# Mutating a minibinder against a GCN5 family acetyltransferase

The target is a GCN5 family acetyltransferase from Rossellomorea marisflavi.

Target sequence: MILPPHNGVIVTRDFDQSRLMEIQEVYHSVGWNKHSLDVILEIYRKSNVFSMVYVDGRVRGMGRALSDGVFNAAIYDVVTHVDAQQQGLGARIMDDLLDQLAPVSCVHLIATTGNEGFYLKQGLSPLKTGMARYRNEKLEKEYLIKEK

Starting binder sequence: MSDAEKVEKFLKKNPEKYKDLNLKHKLGAVIAAYDLENQGKEYTEETIFDFMQENPELFEGLSDEDKKKIAKKYLELLKKAKKEN

This is the structural model for those sequences.
Amino acid sequence: MILPPHNGVIVTRDFDQSRLMEIQEVYHSVGWNKHSLDVILEIYRKSNVFSMVYVDGRVRGMGRALSDGVFNAAIYDVVTHVDAQQQGLGARIMDDLLDQLAPVSCVHLIATTGNEGFYLKQGLSPLKTGMARYRNEKLEKEYLIKEK
Amino acid sequence: MSDAEKVEKFLKKNPEKYKDLNLKHKLGAVIAAYDLENQGKEYTEETIFDFMQENPELFEGLSDEDKKKIAKKYLELLKKAKKEN
């Protein structure tokens, strides 16, 4: 389902590989500079749920999820271009992803530090029993509870 | 480093050599490297041409003869990108 246009904003549910350079620009605009074109291609081809936001015909926001369509989904990479922030695009992406995932029993994500309030407003709650393993020491320090 | 990443970096280092390729065709070289490497296919004019036929949105408005010319250029680009990285 394509959401109605709003102020030149179009939301689609398809990954369009011809737009990879625009998608890369969005990642790079928020400082995520490890996203080479092949990495982006791989992670989007391995995802099966998308919300892609176009502003004036260019990609300005993305969200992706992996889901079995029945029990579980994980949402990743809800990102808006730095030049397009403060326009509610993140909320539109989350609304669209959660609408697509409405039949799925369990929808999970890990908020980046400082963005928990945004996801609370979208109707998500902190997870009591979340468990994770990170290979990156910086991510371990940032996200994991290591005190026993 | 993947072949696709080598191609992306090579194109960025050599903008004047490939100014005749538009942005979609430059992107096509990166995606060709990704697809062919992951499929275990050799880089030949034929495998590159087949890639182009499978990805028409990257090569709009081109005849098969124009696509064959691009396939030759991609083959040289791919070989150079692998050699320099």

All structures and binding effects described here are inferred by computation rather than observed in experiments.

## Round 1: N55R

Binder N55, in a loop, hydrogen-bonds to target Q17. Does N55R reduce binding to the target?

Yes, the prediction is a large reduction. The variant has no reliably modelled binding position, so its contacts are unknown. Arginine is much longer than asparagine and positively charged, and may not fit where the short amide meets Q17. The starting sequence remains the working design.

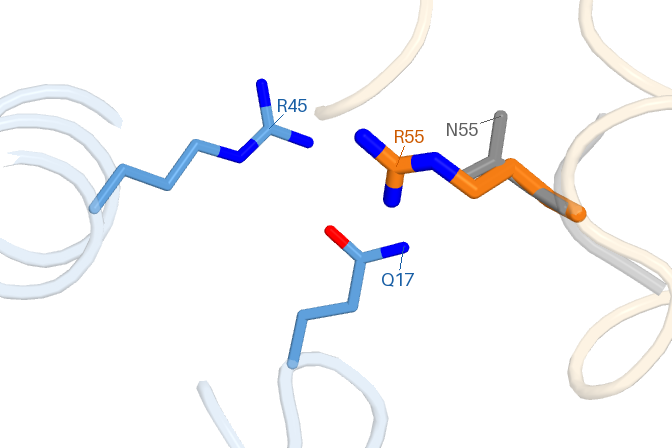
N55R laid onto the earlier design's pose near target Q17 and R45, with the old side chain gray, the new one orange and target residues blue. The close-ups each come from a single predicted structure, whose polar contacts are dashed; only those that persist from model to model count as bonds in the text.

## Round 2: I31K

Binder I31, on helix 2, rests against target Q17, L20 and L41. Would I31K likely compromise the binder's hold?

Yes, the predicted hold is far weaker, and the mutation is dropped. The model cannot place this variant on the target with confidence. Lysine probably brings a charge into a greasy patch between the target's leucines, where little can compensate for the water it sheds.

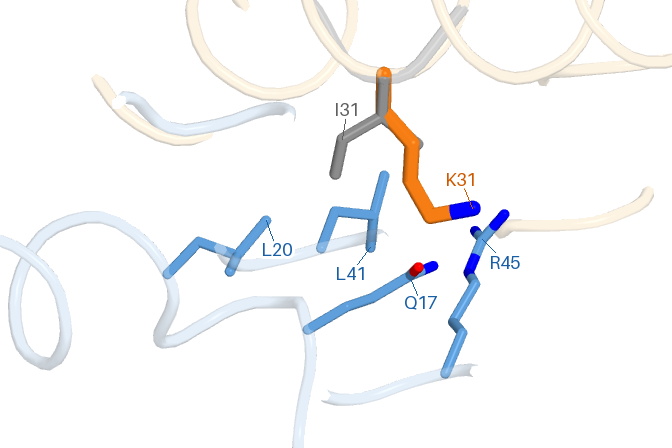
I31K laid onto the earlier design's pose, with target Q17, L20, L41 and R45.

## Round 3: L23D and I70L

Binder L23, on helix 2, lies against target M21, while binder I70, on helix 4, has no lasting contact with the target. Do L23D and I70L leave affinity intact?

They do more than that: predicted affinity increases, and both enter the working design. D23 still touches M21, and L70 stays out of the interface. Aspartate may suit a partly exposed site near the start of a helix, or leucine may favor helix 4, but the contacts do not explain the gain, and neither mutation can be credited alone.

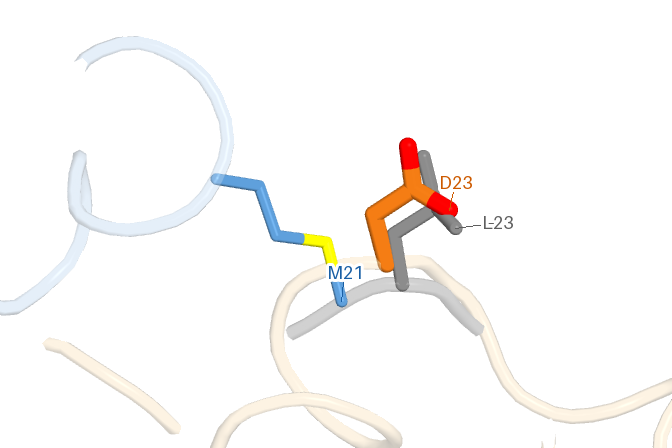
L23D beside target M21.

## Round 4: S2G and L58I

In the binder's loops, S2 hydrogen-bonds to target D38 and L58 leans on target S18. If the binder carried S2G and L58I, would its binding get stronger?

No, it is predicted to weaken instead, so the pair is discarded. G2, lacking a hydroxyl, loses the bond to D38. I58, which branches closer to the backbone than leucine, leaves S18 and only grazes target Q17. Either loss could account for the decline.

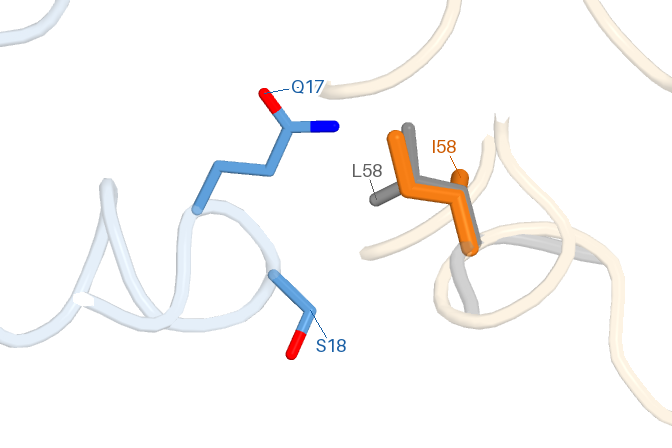
L58I with target Q17 and S18.

## Round 5: K80E

Binder K80 sits on helix 4 and makes no persistent contact with the target. Would K80E strengthen the binder's grip?

No, predicted binding stays roughly where it was, and the working design keeps K80. E80 is also clear of the target, although binder L27 picks up a contact with target L37. The reversed charge is probably too remote to matter.

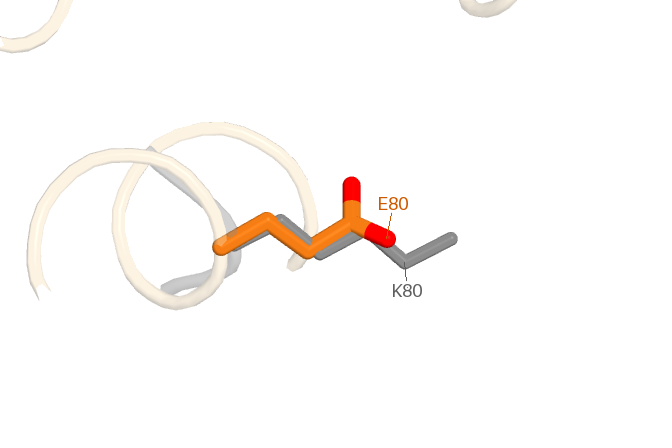
K80E, with no target residue near enough to be drawn.

## Round 6: I31F and K82L

Binder I31 nestles among target Q17, L20 and L41, whereas binder K82, on helix 4, is away from the interface. Do I31F and K82L reduce binding?

Yes, computed binding falls sharply, and neither is kept. F31 retains the same partners, and L82 does not engage the target. Binder K24 now touches target S18, and binder L27 reaches target M21 and L37. The bulky ring may shift helix 2, and an exposed leucine may be unfavorable, but this round cannot separate the effects.

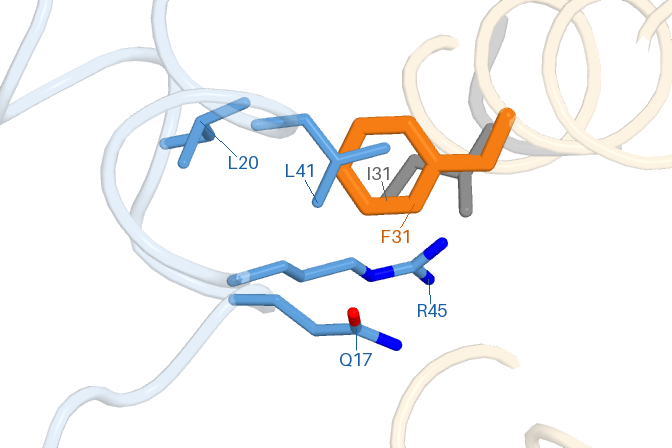
I31F among target Q17, L20, L41 and R45.

## Round 7: S2M and E57D

Binder S2 hydrogen-bonds to target D38, and the binder's loop residue E57 does the same with target Q17. Would S2M and E57D likely compromise the hold?

Yes, and severely, according to the prediction, so the working design is unchanged. M2 has no hydroxyl to offer and merely brushes D38. D57 keeps its charge but loses the target, probably because it is one carbon shorter. Both hydrogen bonds vanish together, leaving their separate worth unknown.

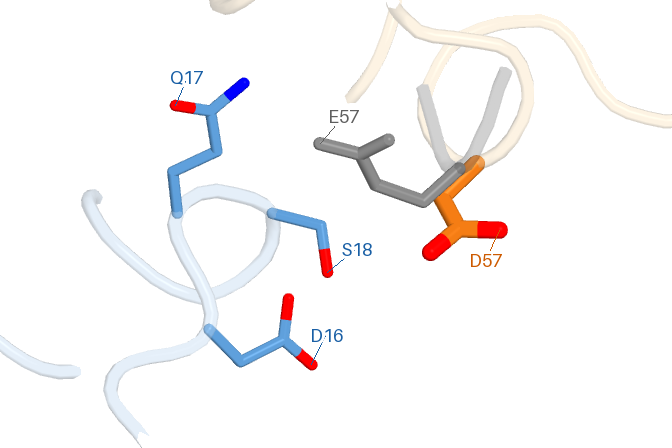
E57D near target D16, Q17 and S18.

## Round 8: L58Q

Binder L58 sits against S18, in a target loop. Does L58Q leave affinity intact?

No, predicted affinity drops steeply, and L58 stays. Q58 only skims target Q17 and S18, and neighboring binder E57 loses its hydrogen bond to Q17. Although these target residues are polar, a polar replacement does not help. The leucine may both supply a close fit and hold the binder's loop in position.

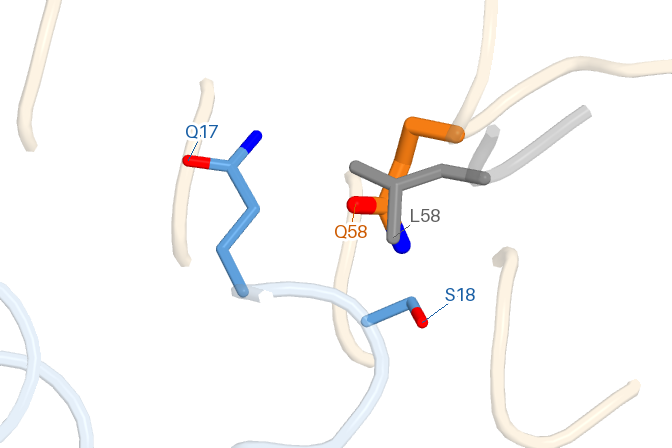
L58Q next to target Q17 and S18.

## Round 9: E37K

Binder E37 is on helix 2 but has no stable contact with the target. If the binder carried E37K, would its binding get stronger?

Yes, it is predicted to get stronger, and K37 joins D23 and L70 in the working design. K37 does not contact the target either, but binder E5 now rests against target S36. The contacts offer no direct explanation. One possibility is that a positive charge is more welcome at a distance from the target's acidic D38 and E42.

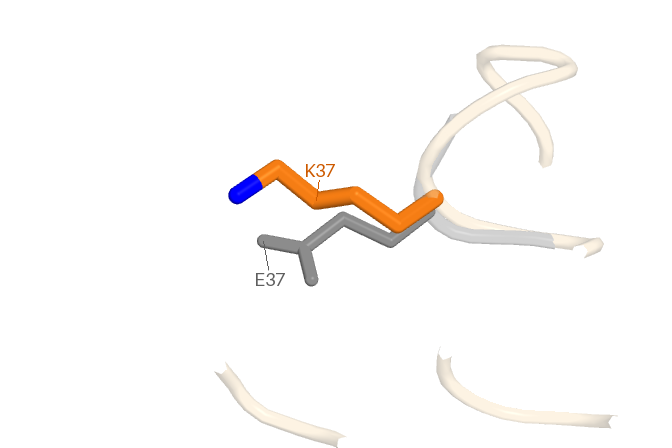
E37K, with no target residue close enough to appear.

## Round 10: A4Y and N85Q

Binder A4, on helix 1, fits against target D38, while the binder's terminal N85 is out of contact. Would A4Y and N85Q strengthen the grip?

No, the modelled grip weakens greatly, and both are set aside. Y4 touches and hydrogen-bonds to D38, and Q85 remains free. Binder K24 and E57 gain close contacts with target S18 and Q17, respectively. However, binder S2 loses its bond to D38, E5 leaves target S36, and E8 loses its bond to target Q24. The large ring plausibly displaces helix 1, though N85Q may also contribute.

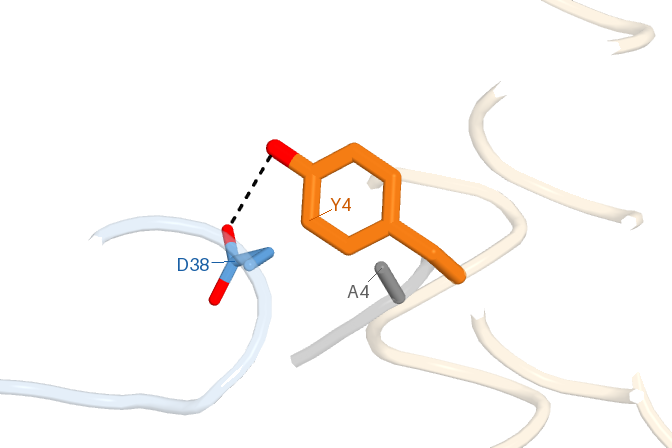
A4Y beside target D38.

## Round 11: I31F

Binder I31 still lies against target Q17, L20 and L41. Does I31F on its own reduce binding?

Yes, predicted binding is reduced, so I31 is retained. F31 meets the same target residues, while binder K26 and L27 gain contacts with target M21. Being hydrophobic seems insufficient here, since a flat, bulky ring probably fits less well than isoleucine. The drop is smaller than in round 6, but that variant carried K82L and lacked K37, so the difference cannot be assigned cleanly.

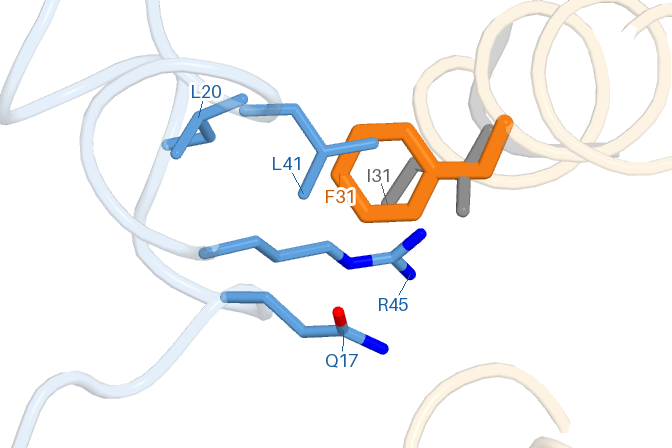
I31F with target Q17, L20, L41 and R45.

## Round 12: A4K

The methyl group of binder A4 touches target D38. Would A4K likely compromise the hold?

Yes, the expected loss is large, and the working design keeps A4. No trustworthy bound arrangement emerges. Lysine could in principle pair with D38, but this result and the tyrosine variant together suggest that the site has little room for a large side chain.

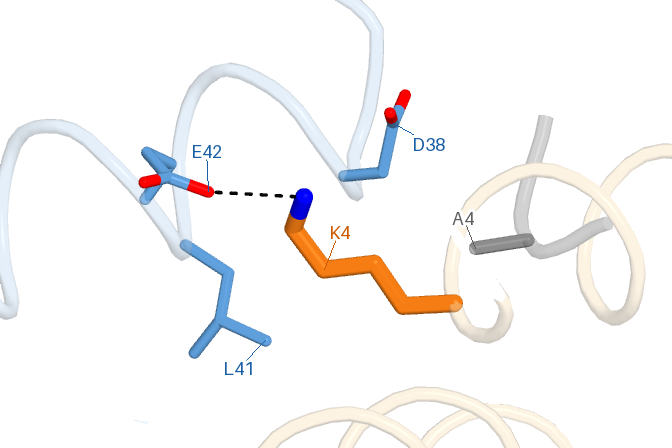
A4K near target D38, L41 and E42.

## Round 13: I31L and L58F

Binder I31 contacts target Q17, L20 and L41, and binder L58 contacts target S18. Do I31L and L58F leave affinity intact?

No, computed affinity drops, and the pair is not adopted. L31 keeps the same partners, F58 touches both Q17 and S18, and binder Y34 regains a contact with target D38 that it had in the starting design. These contacts do not explain the decline. Both mutations preserve hydrophobic character, so altered shape at either site is a possible cause.

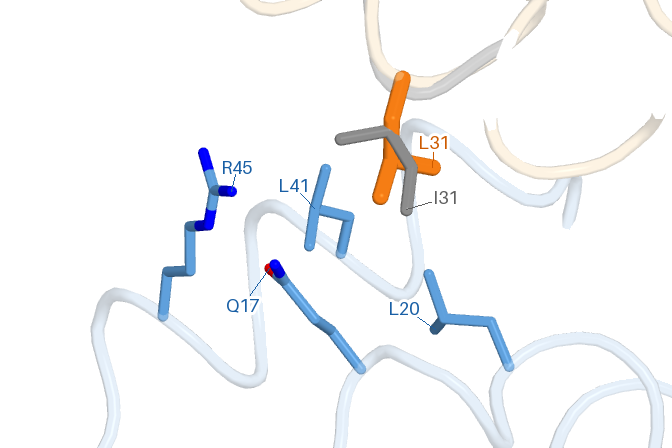
I31L against target Q17, L20 and L41, with R45 also shown.

## Round 14: L27Y

Binder L27, on helix 2, sits against target S18 and L20. If the binder carried L27Y, would its binding get stronger?

No, the prediction is weaker binding, and L27 stays. Y27 trades its old partners for target M21 and L37. Binder K12 gains a hydrogen bond to target Q24 and binder K24 touches S18, but binder E5 loses target S36 and binder D23 loses M21. Tyrosine appears too large for the leucine's place, and the rearranged contacts seem not to compensate.

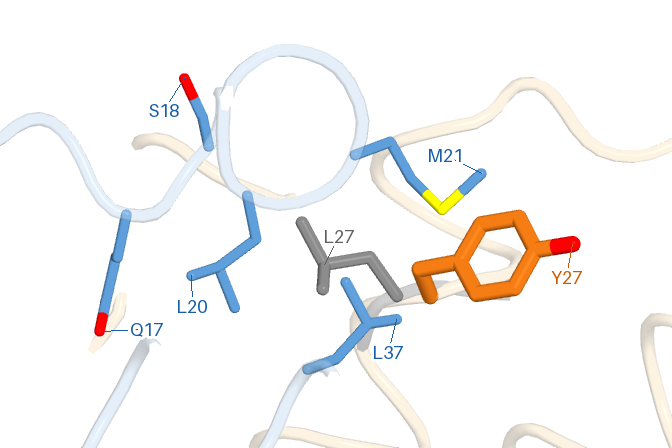
L27Y amid target Q17, S18, L20, M21 and L37.

## Round 15: A4E and Y34Q

Binder A4 touches target D38, and binder Y34, on helix 2, lies across target L41 and E42. Would A4E and Y34Q strengthen the grip?

No, the predicted grip is much weaker, and neither is carried forward. E4 still touches D38, placing negative charges side by side. Q34 keeps L41 and hydrogen-bonds to target R45 but loses E42, and binder E5 comes away from target S36. Crowding and repulsion at position 4, or loss of the broad ring at 34, could each be responsible.

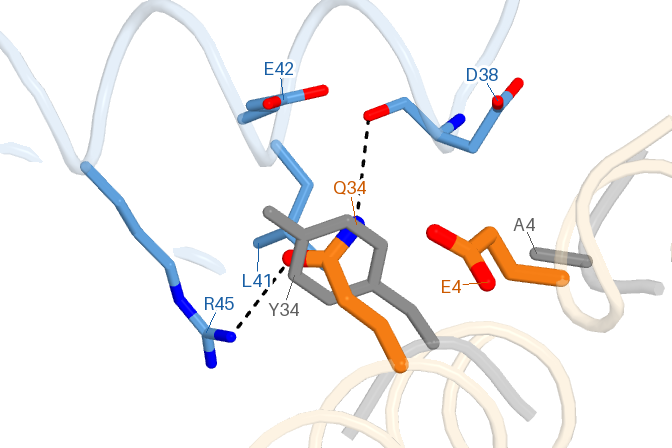
Y34Q and A4E with target D38, L41, E42 and R45.

## Round 16: E5R

Binder E5, on helix 1, touches target S36 and lies near the like charge of target D38. Does E5R reduce binding?

No, predicted binding holds about level, and the working design keeps E5. R5 contacts both residues, forming a hydrogen bond to S36 and a salt bridge with D38, while binder A4 loses its contact with D38. That loss, or the cost of fixing a flexible, well-hydrated side chain, may offset the new interactions.

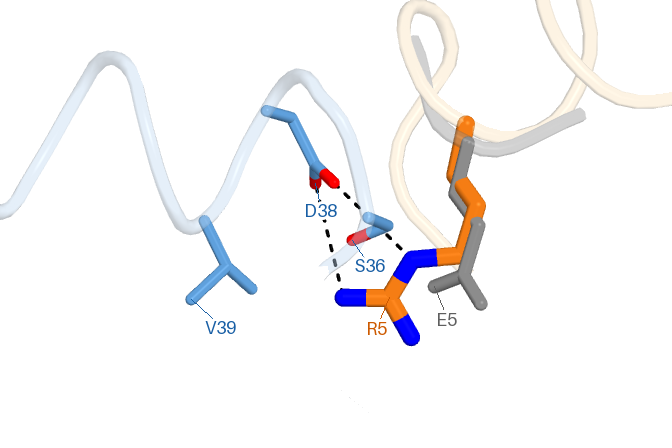
E5R near target S36, D38 and V39.

## The final design

The best design carries L23D, I70L and E37K. Its predicted binding is far better than the starting binder's, and its interface is modelled with confidence.

Final binder sequence: MSDAEKVEKFLKKNPEKYKDLNDKHKLGAVIAAYDLKNQGKEYTEETIFDFMQENPELFEGLSDEDKKKLAKKYLELLKKAKKEN

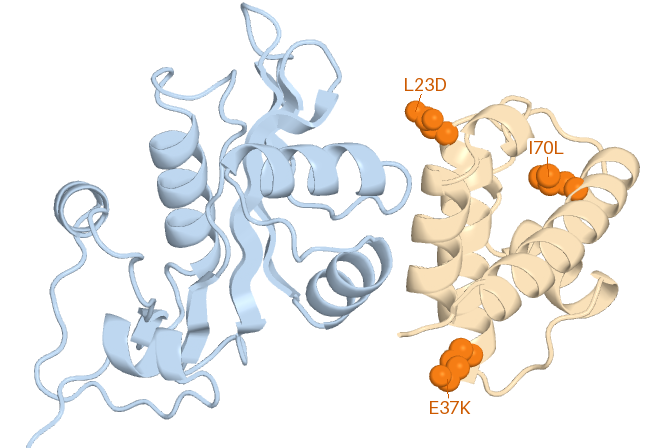
The whole final complex, with the target pale blue, the binder pale orange and the side chains that differ from the start as orange spheres.

## What this target wants from a binder

The predictions favor a helix that presents compact hydrophobic side chains to target L20, L37 and L41. Binder L27, V30 and I31 fill this role, with aromatic Y34 covering target L41 and E42. Aromatic rings fare worse at 27 and 31, and lysine at 31 fares far worse. Binder D35 forms a salt bridge with target R45, though neither it nor V30 is varied here.

At target Q17 and S18, the models favor a binder loop with a short amide at 55, leucine at 58 and probably the reach of glutamate at 57. Arginine at 55 and glutamine at 58 are changes to avoid.

Near target D38, the predictions favor small residues: alanine at binder position 4 and, less certainly, a hydrogen-bonding serine at 2. Binder E8, also unvaried, hydrogen-bonds to target Q24 and the backbone of L37. Position 5 accepts either glutamate or arginine.

The predicted gains come from the rim and beyond, with D23 and L70 as a pair and K37 alone. Overall, the models favor preserving the central fit, since extra contacts from bulkier side chains bring no improvement in these rounds.